# A nanobody's interface with a bacterial ABM domain-containing protein

The starting design is a 116-residue nanobody (VHH) that sits against helices and a neighboring strand of its target, a bacterial ABM domain-containing protein.

Target sequence: MYVTELLSWQAKDKVTDQAMVLAVEAMLDDLRSLPGFLFQNLSKDSQDNWVEVYFWRTAEDAHQSNERMANKASLQQLMQLIKPESLKMEVMTPLQDSGFFLKNNISL

Starting nanobody: QLQLVESGGGLVQAGGSMRLSCAASGSIPTPYSGWHRQAPGKQRELVAAIVYAYGLYDDSVKGRFTISRDNTKNTVYLQMNSLKVEDTAVYYCARVVQNRENKTYWGQGTQVTVSS

Folding the sequences together gives this model.
Amino acid sequence: MYVTELLSWQAKDKVTDQAMVLAVEAMLDDLRSLPGFLFQNLSKDSQDNWVEVYFWRTAEDAHQSNERMANKASLQQLMQLIKPESLKMEVMTPLQDSGFFLKNNISL
Amino acid sequence: QLQLVESGGGLVQAGGSMRLSCAASGSIPTPYSGWHRQAPGKQRELVAAIVYAYGLYDDSVKGRFTISRDNTKNTVYLQMNSLKVEDTAVYYCARVVQNRENKTYWGQGTQVTVSS
Repeated sequence: MYVTELLSWQAKDKVTDQAMVLAVEAMLDDLRSLPGFLFQNLSKDSQDNWVEVYFWRTAEDAHQSNERMANKASLQQLMQLIKPESLKMEVMTPLQDSGFFLKNNISL
Repeated sequence: QLQLVESGGGLVQAGGSMRLSCAASGSIPTPYSGWHRQAPGKQRELVAAIVYAYGLYDDSVKGRFTISRDNTKNTVYLQMNSLKVEDTAVYYCARVVQNRENKTYWGQGTQVTVSS
């Protein structure tokens, strides 16, 4: 069993796509060290909203990741690029999947 | 609907302290809770915010202002210390409800006046 976490946000004015991608990439070492971390990617939709998808082993791991990341320099730098009032986060329990983790020998 | 009631403003001498409060009349979660201010003739600017677990501060107030939240009272506070004349403004509480609309709710504003 795993959970999905979706985050979305709008960038501050004059923040380039490259700057946002680099700032999110800079968090990866910190994220990989967190309990329950399984997967992360970053996308940008057609309306210039940034969207992150995470997979975590448990909802607790997903919820606690916020506090565990809060004092990391990598997150503090990312937050400088984001309109903070635009940030949305939702944790969801999957009802169906294609079996990607099993096919790739990722233990859940 | 979310209703916000701001309190705590007024007149204070430079170097003094003041605490602003923003009570919400609902139990709807607001991941973003923040304080903005607007001085006469200037644009409204963010002063401090809590977004999920993250605290954010404008550089002009770091070390002097502290934002905090009491979830049992559904209230957000702004503790303002070492006040300067430049902090004179109308202070607005803002909260964002995370739902399909992601609507931002604003308080009515409370005047803070710092005299020299």

Every structure here is modeled, and every verdict on binding is a prediction drawn from those models, not a measurement. Residues are numbered sequentially along each chain, without an antibody numbering scheme.

In the binder's CDR1 loop, Tyr32 rests on target Pro84 and Glu85. In CDR2, Val51, Ala53, Tyr54 and Leu56 cover a mostly helical surface that includes target Asn66, Ala70, Leu75, Met79 and Pro84. Binder Tyr52 lies along target Leu87, Lys88 and Met89, where a loop leads into the strand, and Gln98 and Asn102 of CDR3 also reach that strand.

All edits are in the binder. Each variant is made from, and compared with, the parent sequence, meaning the best design so far.

## CDR1 and CDR2 against the helices

What happens with Tyr32Gly?

Prediction: The variant scores below the parent sequence, which is kept. The tyrosine lies against target Pro84 and Glu85, and with glycine the model cannot place the binder reliably. Aromatic rings stack well on proline, so losing that surface is a plausible cause.

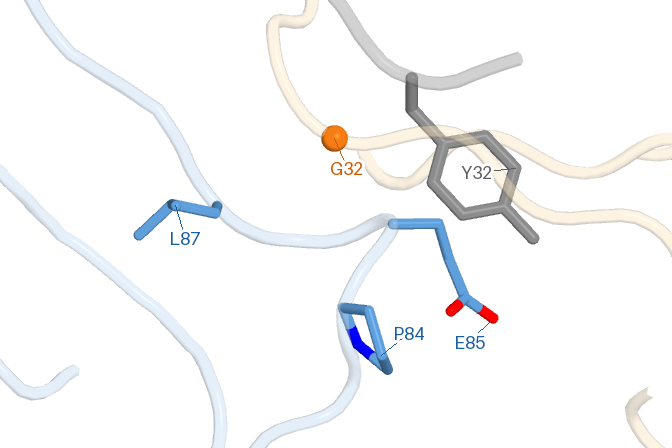
Tyr32Gly beside target Pro84, Glu85 and Leu87, with the old side chain in gray, the new one in orange and target residues in blue. In every panel, a dashed line is a polar contact in that particular model; some don't hold up in repeat predictions, and the text doesn't count them.

How does Tyr54Asp + Leu56Phe fare?

Prediction: It is far less likely to bind, by the model, and is dropped. Binder Tyr54 hydrogen-bonds to target Asn66 and touches Ala70, Leu75 and Met79, while binder Leu56 meets target Met79 and Pro84. The variant has no dependable pose. A charge on this greasy patch or extra bulk at 56 could be responsible.

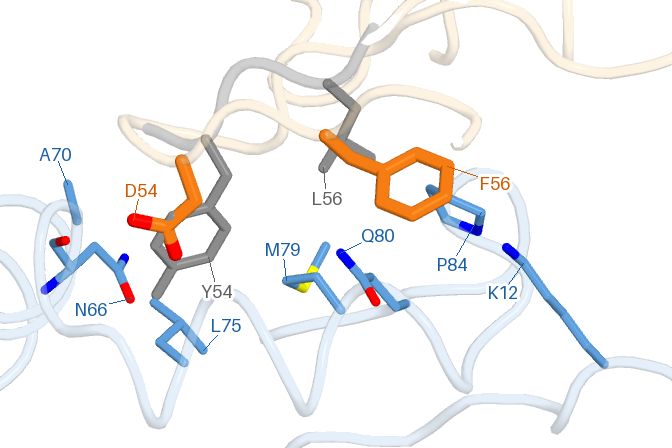
Tyr54Asp + Leu56Phe among target residues including Asn66, Ala70, Leu75, Met79 and Pro84.

What does Tyr54Val do?

Prediction: The edit is computed to be favorable, and this variant becomes the parent sequence. Valine keeps contact with target Ala70 and Leu75 but gives up Asn66 and Met79. Next door, the backbone of binder Gly55 gains a hydrogen bond to target Gln76. A compact nonpolar side chain may let the loop settle more comfortably against the helix.

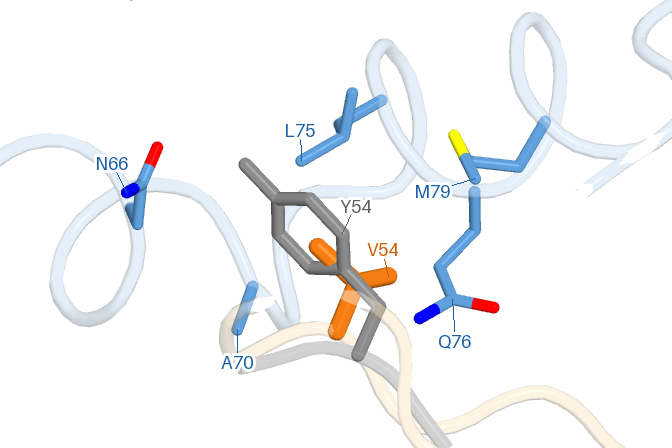
Tyr54Val with target Asn66, Ala70, Leu75, Gln76 and Met79.

## CDR3 at the strand, and the neighboring loops

What follows from Asn99Gly + Arg100Tyr?

Prediction: The pair scores far above the parent sequence and is carried forward. Previously, binder Asn99 has no lasting contact and Arg100 only grazes target Lys88. Now both positions hydrogen-bond to that lysine through their backbones. Binder Asn102 gains bonds to the backbone of target Glu85 and Leu87, and binder Val51 reaches target Met79, although binder Tyr52 loses its bond to target Met89. Glycine's flexibility may help, as may removing a positive charge near the lysine, but the effects cannot be separated.

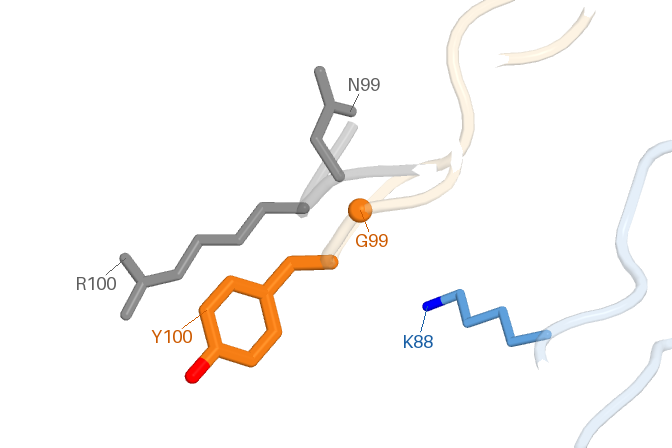
Asn99Gly + Arg100Tyr beside target Lys88.

How does Ala53Tyr + Tyr100Glu compare?

Prediction: It scores about level with the parent sequence, which stays. Tyrosine at 53 touches target Asn66 and Glu67, as alanine does, and glutamate at 100 keeps the backbone bond to target Lys88. No salt bridge appears, suggesting that position 100 works mainly through its backbone.

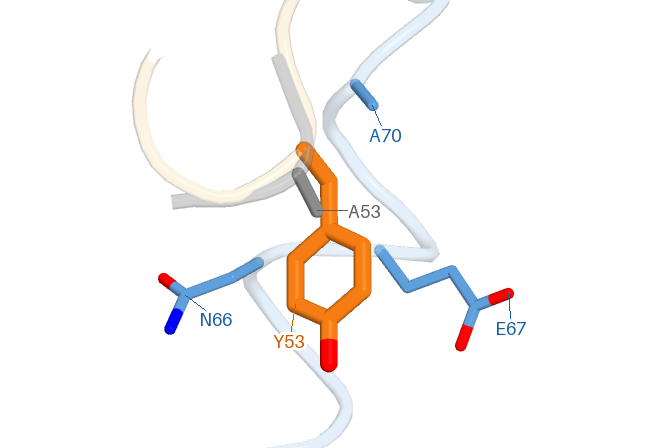
Ala53Tyr with target Asn66, Glu67 and Ala70.

What is the effect of Val54Ala + Asn102Tyr?

Prediction: The combination is computed to be strongly unfavorable and is set aside. It trims the valine resting on target Ala70 and Leu75, and replaces the amide bonded to the backbone of target Glu85 and Leu87 with a bulky ring. Either change could matter, and the modeled placement is too uncertain to show new contacts.

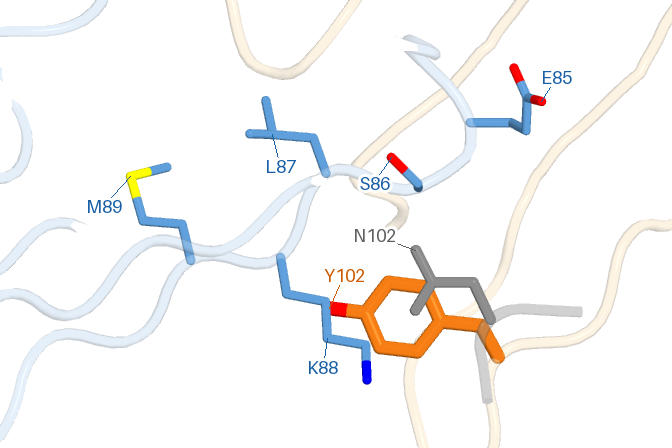
Asn102Tyr, with the variant laid onto the parent's pose, beside target Glu85 through Met89.

What about Ile28Val + Ser33Gln?

Prediction: The variant is about as likely to bind as the parent sequence, by the model, and is not adopted. Neither CDR1 position holds a steady contact with the target before or after, which probably explains the tolerance.

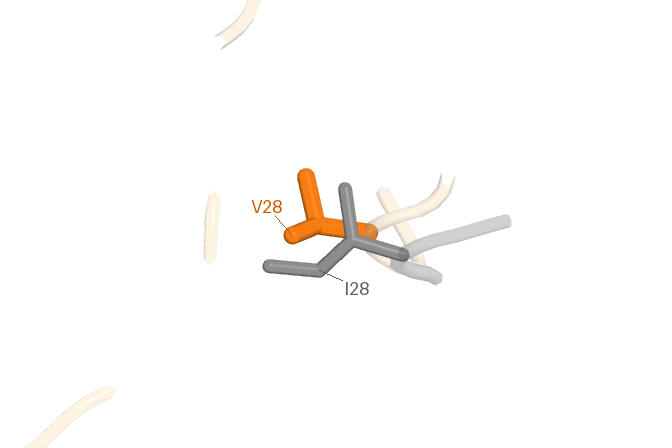
Ile28Val, with no target residue near enough to draw.

How does Gln98Asp turn out?

Prediction: It scores far below the parent sequence, so glutamine stays. Binder Gln98 lies against target Lys88 and hydrogen-bonds to the backbone of target Met89, whereas aspartate yields no trustworthy pose. Aspartate is shorter and its side chain cannot donate a hydrogen bond, losses that any attraction to the lysine apparently fails to offset.

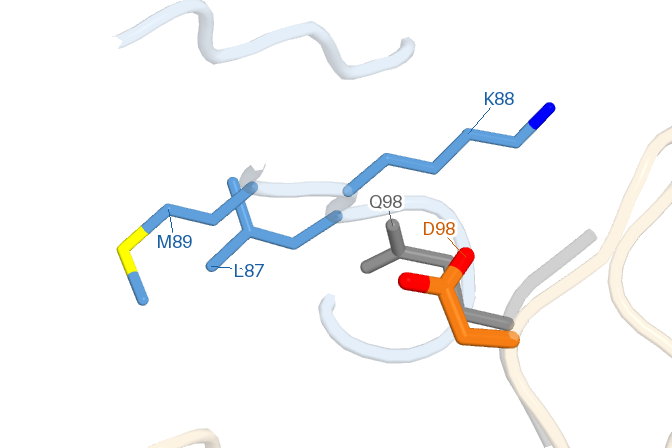
Gln98Asp beside target Leu87, Lys88 and Met89.

## CDR2 between the helices and the strand

What does Leu56Phe do alone?

Prediction: By the model, this variant is much less likely to bind, and leucine is retained. Both side chains touch target Met79 and Pro84, but with phenylalanine, binder Val51 loses target Met79 and binder Ala53 loses target Glu67. The larger, rigid ring may prop its neighbors away from the surface. This edit could also account for the earlier Tyr54Asp + Leu56Phe result, leaving that aspartate's effect unknown.

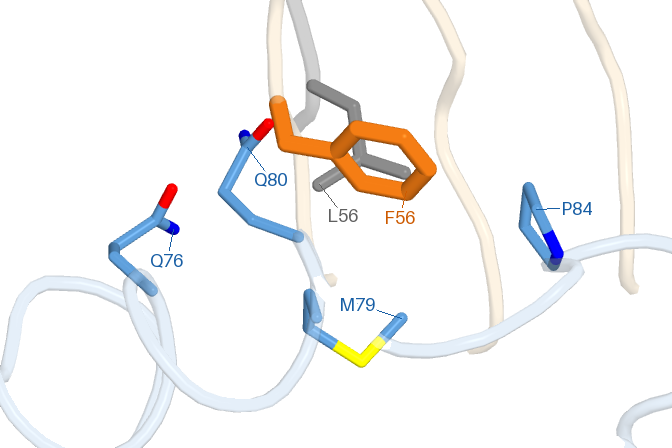
Leu56Phe with target Gln76, Met79, Gln80 and Pro84.

Where does Val54Trp + Gln98Asp land?

Prediction: Far below the parent sequence, which is unchanged. Tryptophan bonds to the backbone of target Asn66 and reaches beyond Ala70 and Leu75 to Met79, Leu87 and Met89, while binder Tyr52 regains its bond to target Met89. However, binder Asp98 only brushes target Lys88, and binder Val51, Gly55 and Asn102 lose their links to target Met79, Gln76 and Leu87, respectively. Since Gln98Asp is strongly unfavorable alone, this shows only that tryptophan's added contacts do not rescue it.

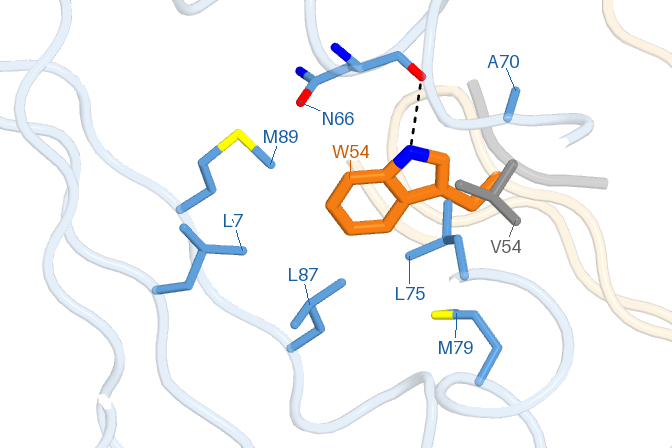
Val54Trp among target Leu7, Asn66, Ala70, Leu75, Met79, Leu87 and Met89.

What comes of Gly55Ala?

Prediction: The edit is computed to be roughly neutral and is not kept. Glycine's backbone hydrogen bond to target Gln76 gives way to a glancing contact, suggesting that this bond alone is not decisive.

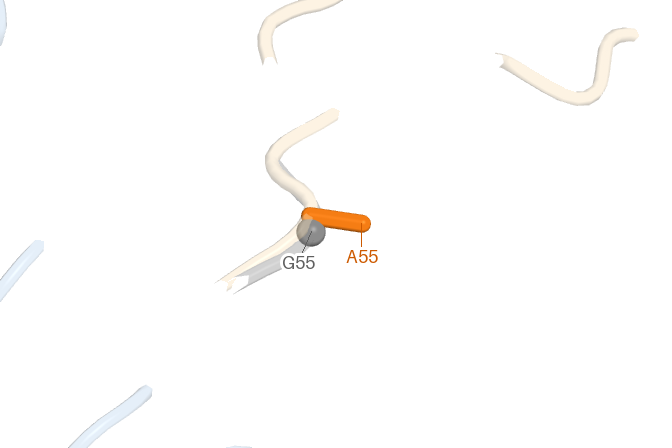
Gly55Ala, with no target residue within drawing range.

How does Tyr52Phe fare?

Prediction: The variant scores below the parent sequence, and tyrosine remains. Either ring rests on target Leu87 and Met89. The edit removes a hydroxyl, but in this parent binder Tyr52 has no hydrogen bond to the target to lose, so the contacts do not explain the drop.

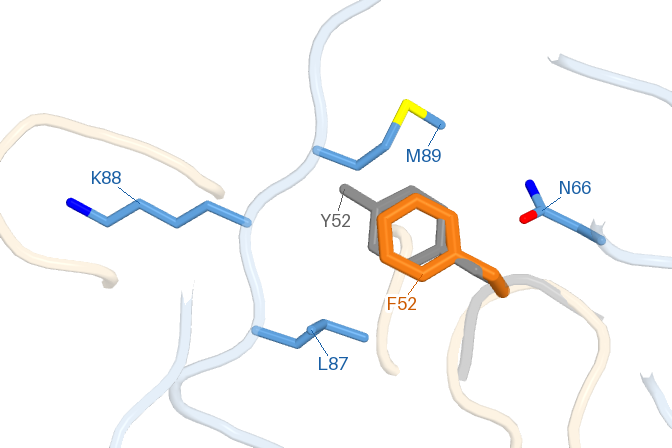
Tyr52Phe beside target Asn66, Leu87, Lys88 and Met89.

What happens with Gly55Ile + Tyr100Ala?

Prediction: This variant is more likely to bind, by the model, and becomes the parent sequence. Position 55 keeps its backbone bond to target Gln76, as position 100 does to target Lys88. Binder Tyr52 also recovers its hydrogen bond to the backbone of target Met89. A subtle reseating of the loops could explain the gain, though neither edit can be credited alone.

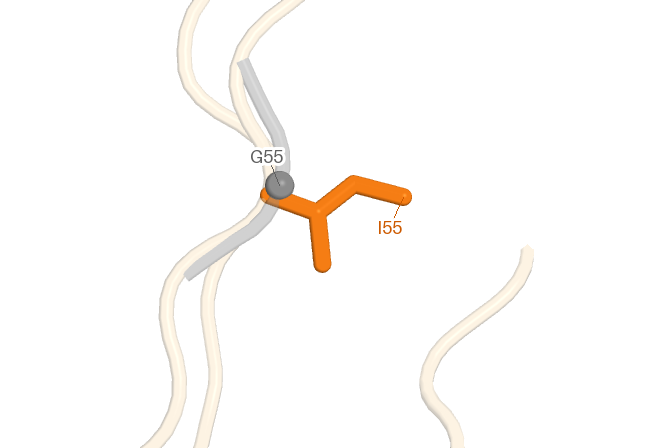
Gly55Ile, with no target residue close enough to be shown.

## The loops around the target's helix-to-strand junction

What is the result of Tyr52Val + Asn102Gly?

Prediction: The pair is computed to be highly unfavorable and is dropped. Valine touches target Asn66 instead of Leu87 and Met89, while glycine loses the bonds to target Glu85 and Leu87 and scarcely meets Lys88. Binder Val51 picks up target Pro84, but binder Ile55 loses its bond to target Gln76, and binder Gln98 and Gly99 lose contacts with target Lys88. Shortening both side chains seems to loosen both loops.

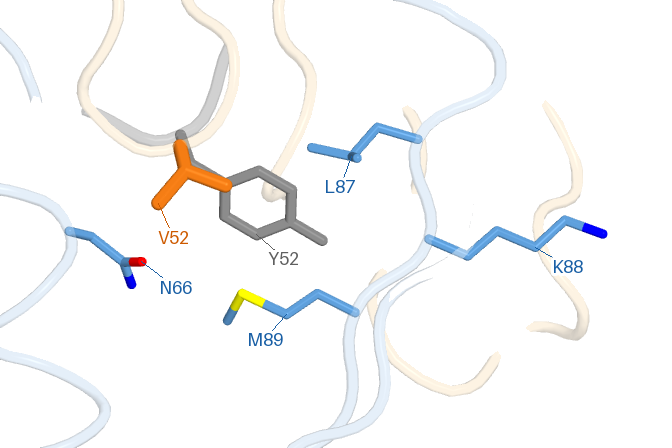
Tyr52Val with target Asn66, Leu87, Lys88 and Met89.

How does Thr30Ser + Ser33Lys compare?

Prediction: It scores about the same as the parent sequence, which is retained. Neither position engages the target steadily in either form. Binder Val51 slips off target Leu87, at no evident cost.

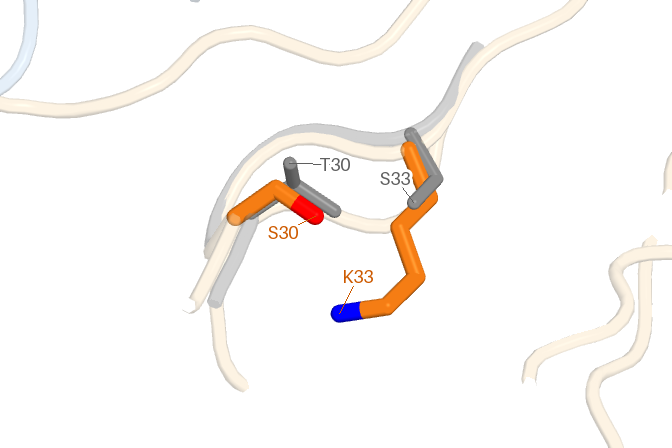
Thr30Ser + Ser33Lys, with no target residue near enough to include.

What does Ile55Asn + Asn102Met do?

Prediction: The model finds it less likely to bind, so neither edit is kept. Binder Asn55 only skims target Gln76. Methionine still lies on target Lys88 but lacks the amide that bonds to the backbone of target Glu85 and Leu87, and binder Gly99 and Ala100 lose their bonds to the lysine. Because Gly55Ala shed the Gln76 bond harmlessly, the CDR3 losses are a plausible cause, though not an isolated one.

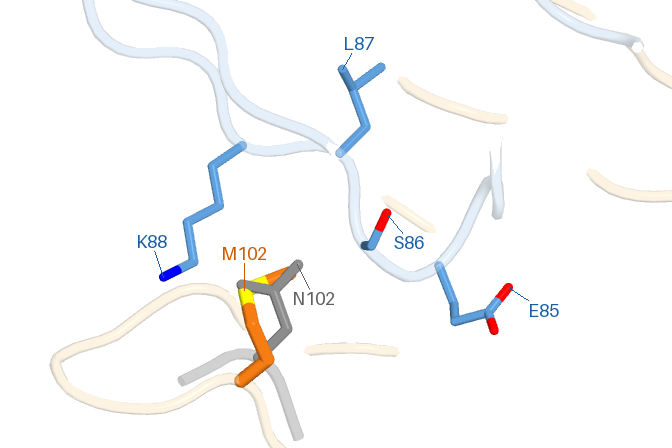
Asn102Met beside target Glu85, Ser86, Leu87 and Lys88.

What happens when the edits are Tyr32Gly + Tyr52Phe?

Prediction: The variant scores far below the parent sequence and is set aside. Position 32 lets go of target Pro84 and Glu85, and the pose shifts. Binder Phe52 adds contacts with target Leu7 and Asn66 but lacks the bond to Met89. Binder Pro31, His36 and Leu46 now touch target Met89, Glu85 and Pro84, while binder Val51, Ala53 and Ile55 lose their links to target Leu87, Asn66 and Gln76. Each edit is unfavorable alone in an earlier parent, so both probably contribute.

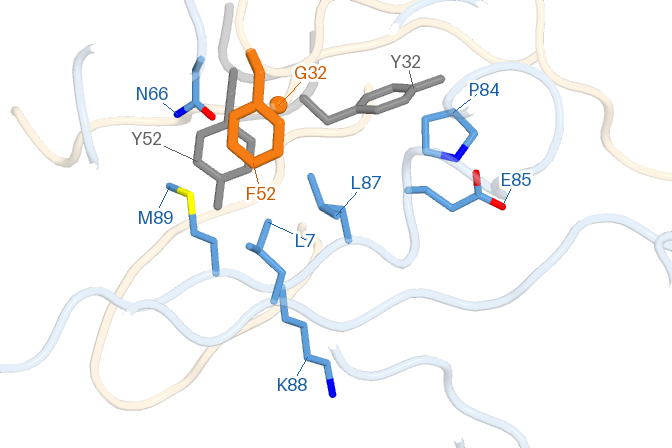
Tyr32Gly + Tyr52Phe with target Leu7, Asn66, Pro84, Glu85, Leu87, Lys88 and Met89.

## The whole interface

The best design overall carries Tyr54Val + Gly55Ile + Asn99Gly + Arg100Ala. It scores far above the starting design, and its interface is predicted with confidence.

Final nanobody: QLQLVESGGGLVQAGGSMRLSCAASGSIPTPYSGWHRQAPGKQRELVAAIVYAVILYDDSVKGRFTISRDNTKNTVYLQMNSLKVEDTAVYYCARVVQGAENKTYWGQGTQVTVSS

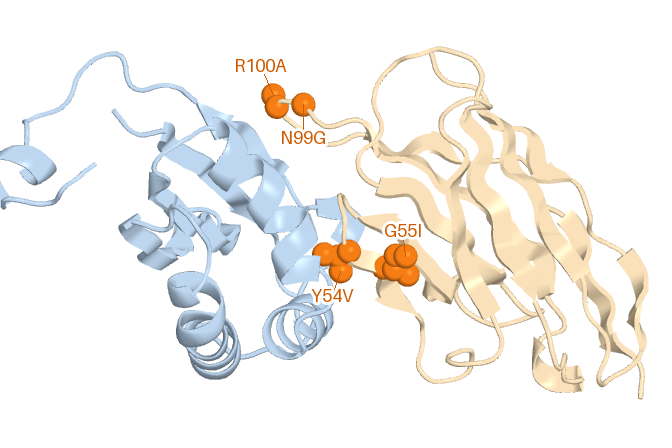
The final complex, with the target in pale blue, the binder in pale orange and side chains that differ from the start as orange spheres.

On the target's helices, the predictions favor moderately sized nonpolar side chains: binder Val54 on target Ala70 and Leu75, and binder Leu56 on target Met79 and Pro84. They favor tyrosine at binder position 32, over target Pro84 and Glu85, and at 52, against target Leu87 and Met89.

Along the strand and the residues leading into it, they favor amides that hydrogen-bond to the target's backbone, supplied by binder Gln98 and Asn102. Binder Gly99 and Ala100 meet target Lys88 through their own backbones. Positions 55 and 100 accept varied side chains, and the edits tried at 28, 30, 33 and 53 make little difference.

The predictions argue against phenylalanine at 56 or 52, aspartate at 98 and glycine at 32. Every variant replacing binder Asn102 also scores lower, although each carries another edit. Overall, the model prefers a binder that fits the helices without crowding them and preserves the hydrogen bonds along the strand.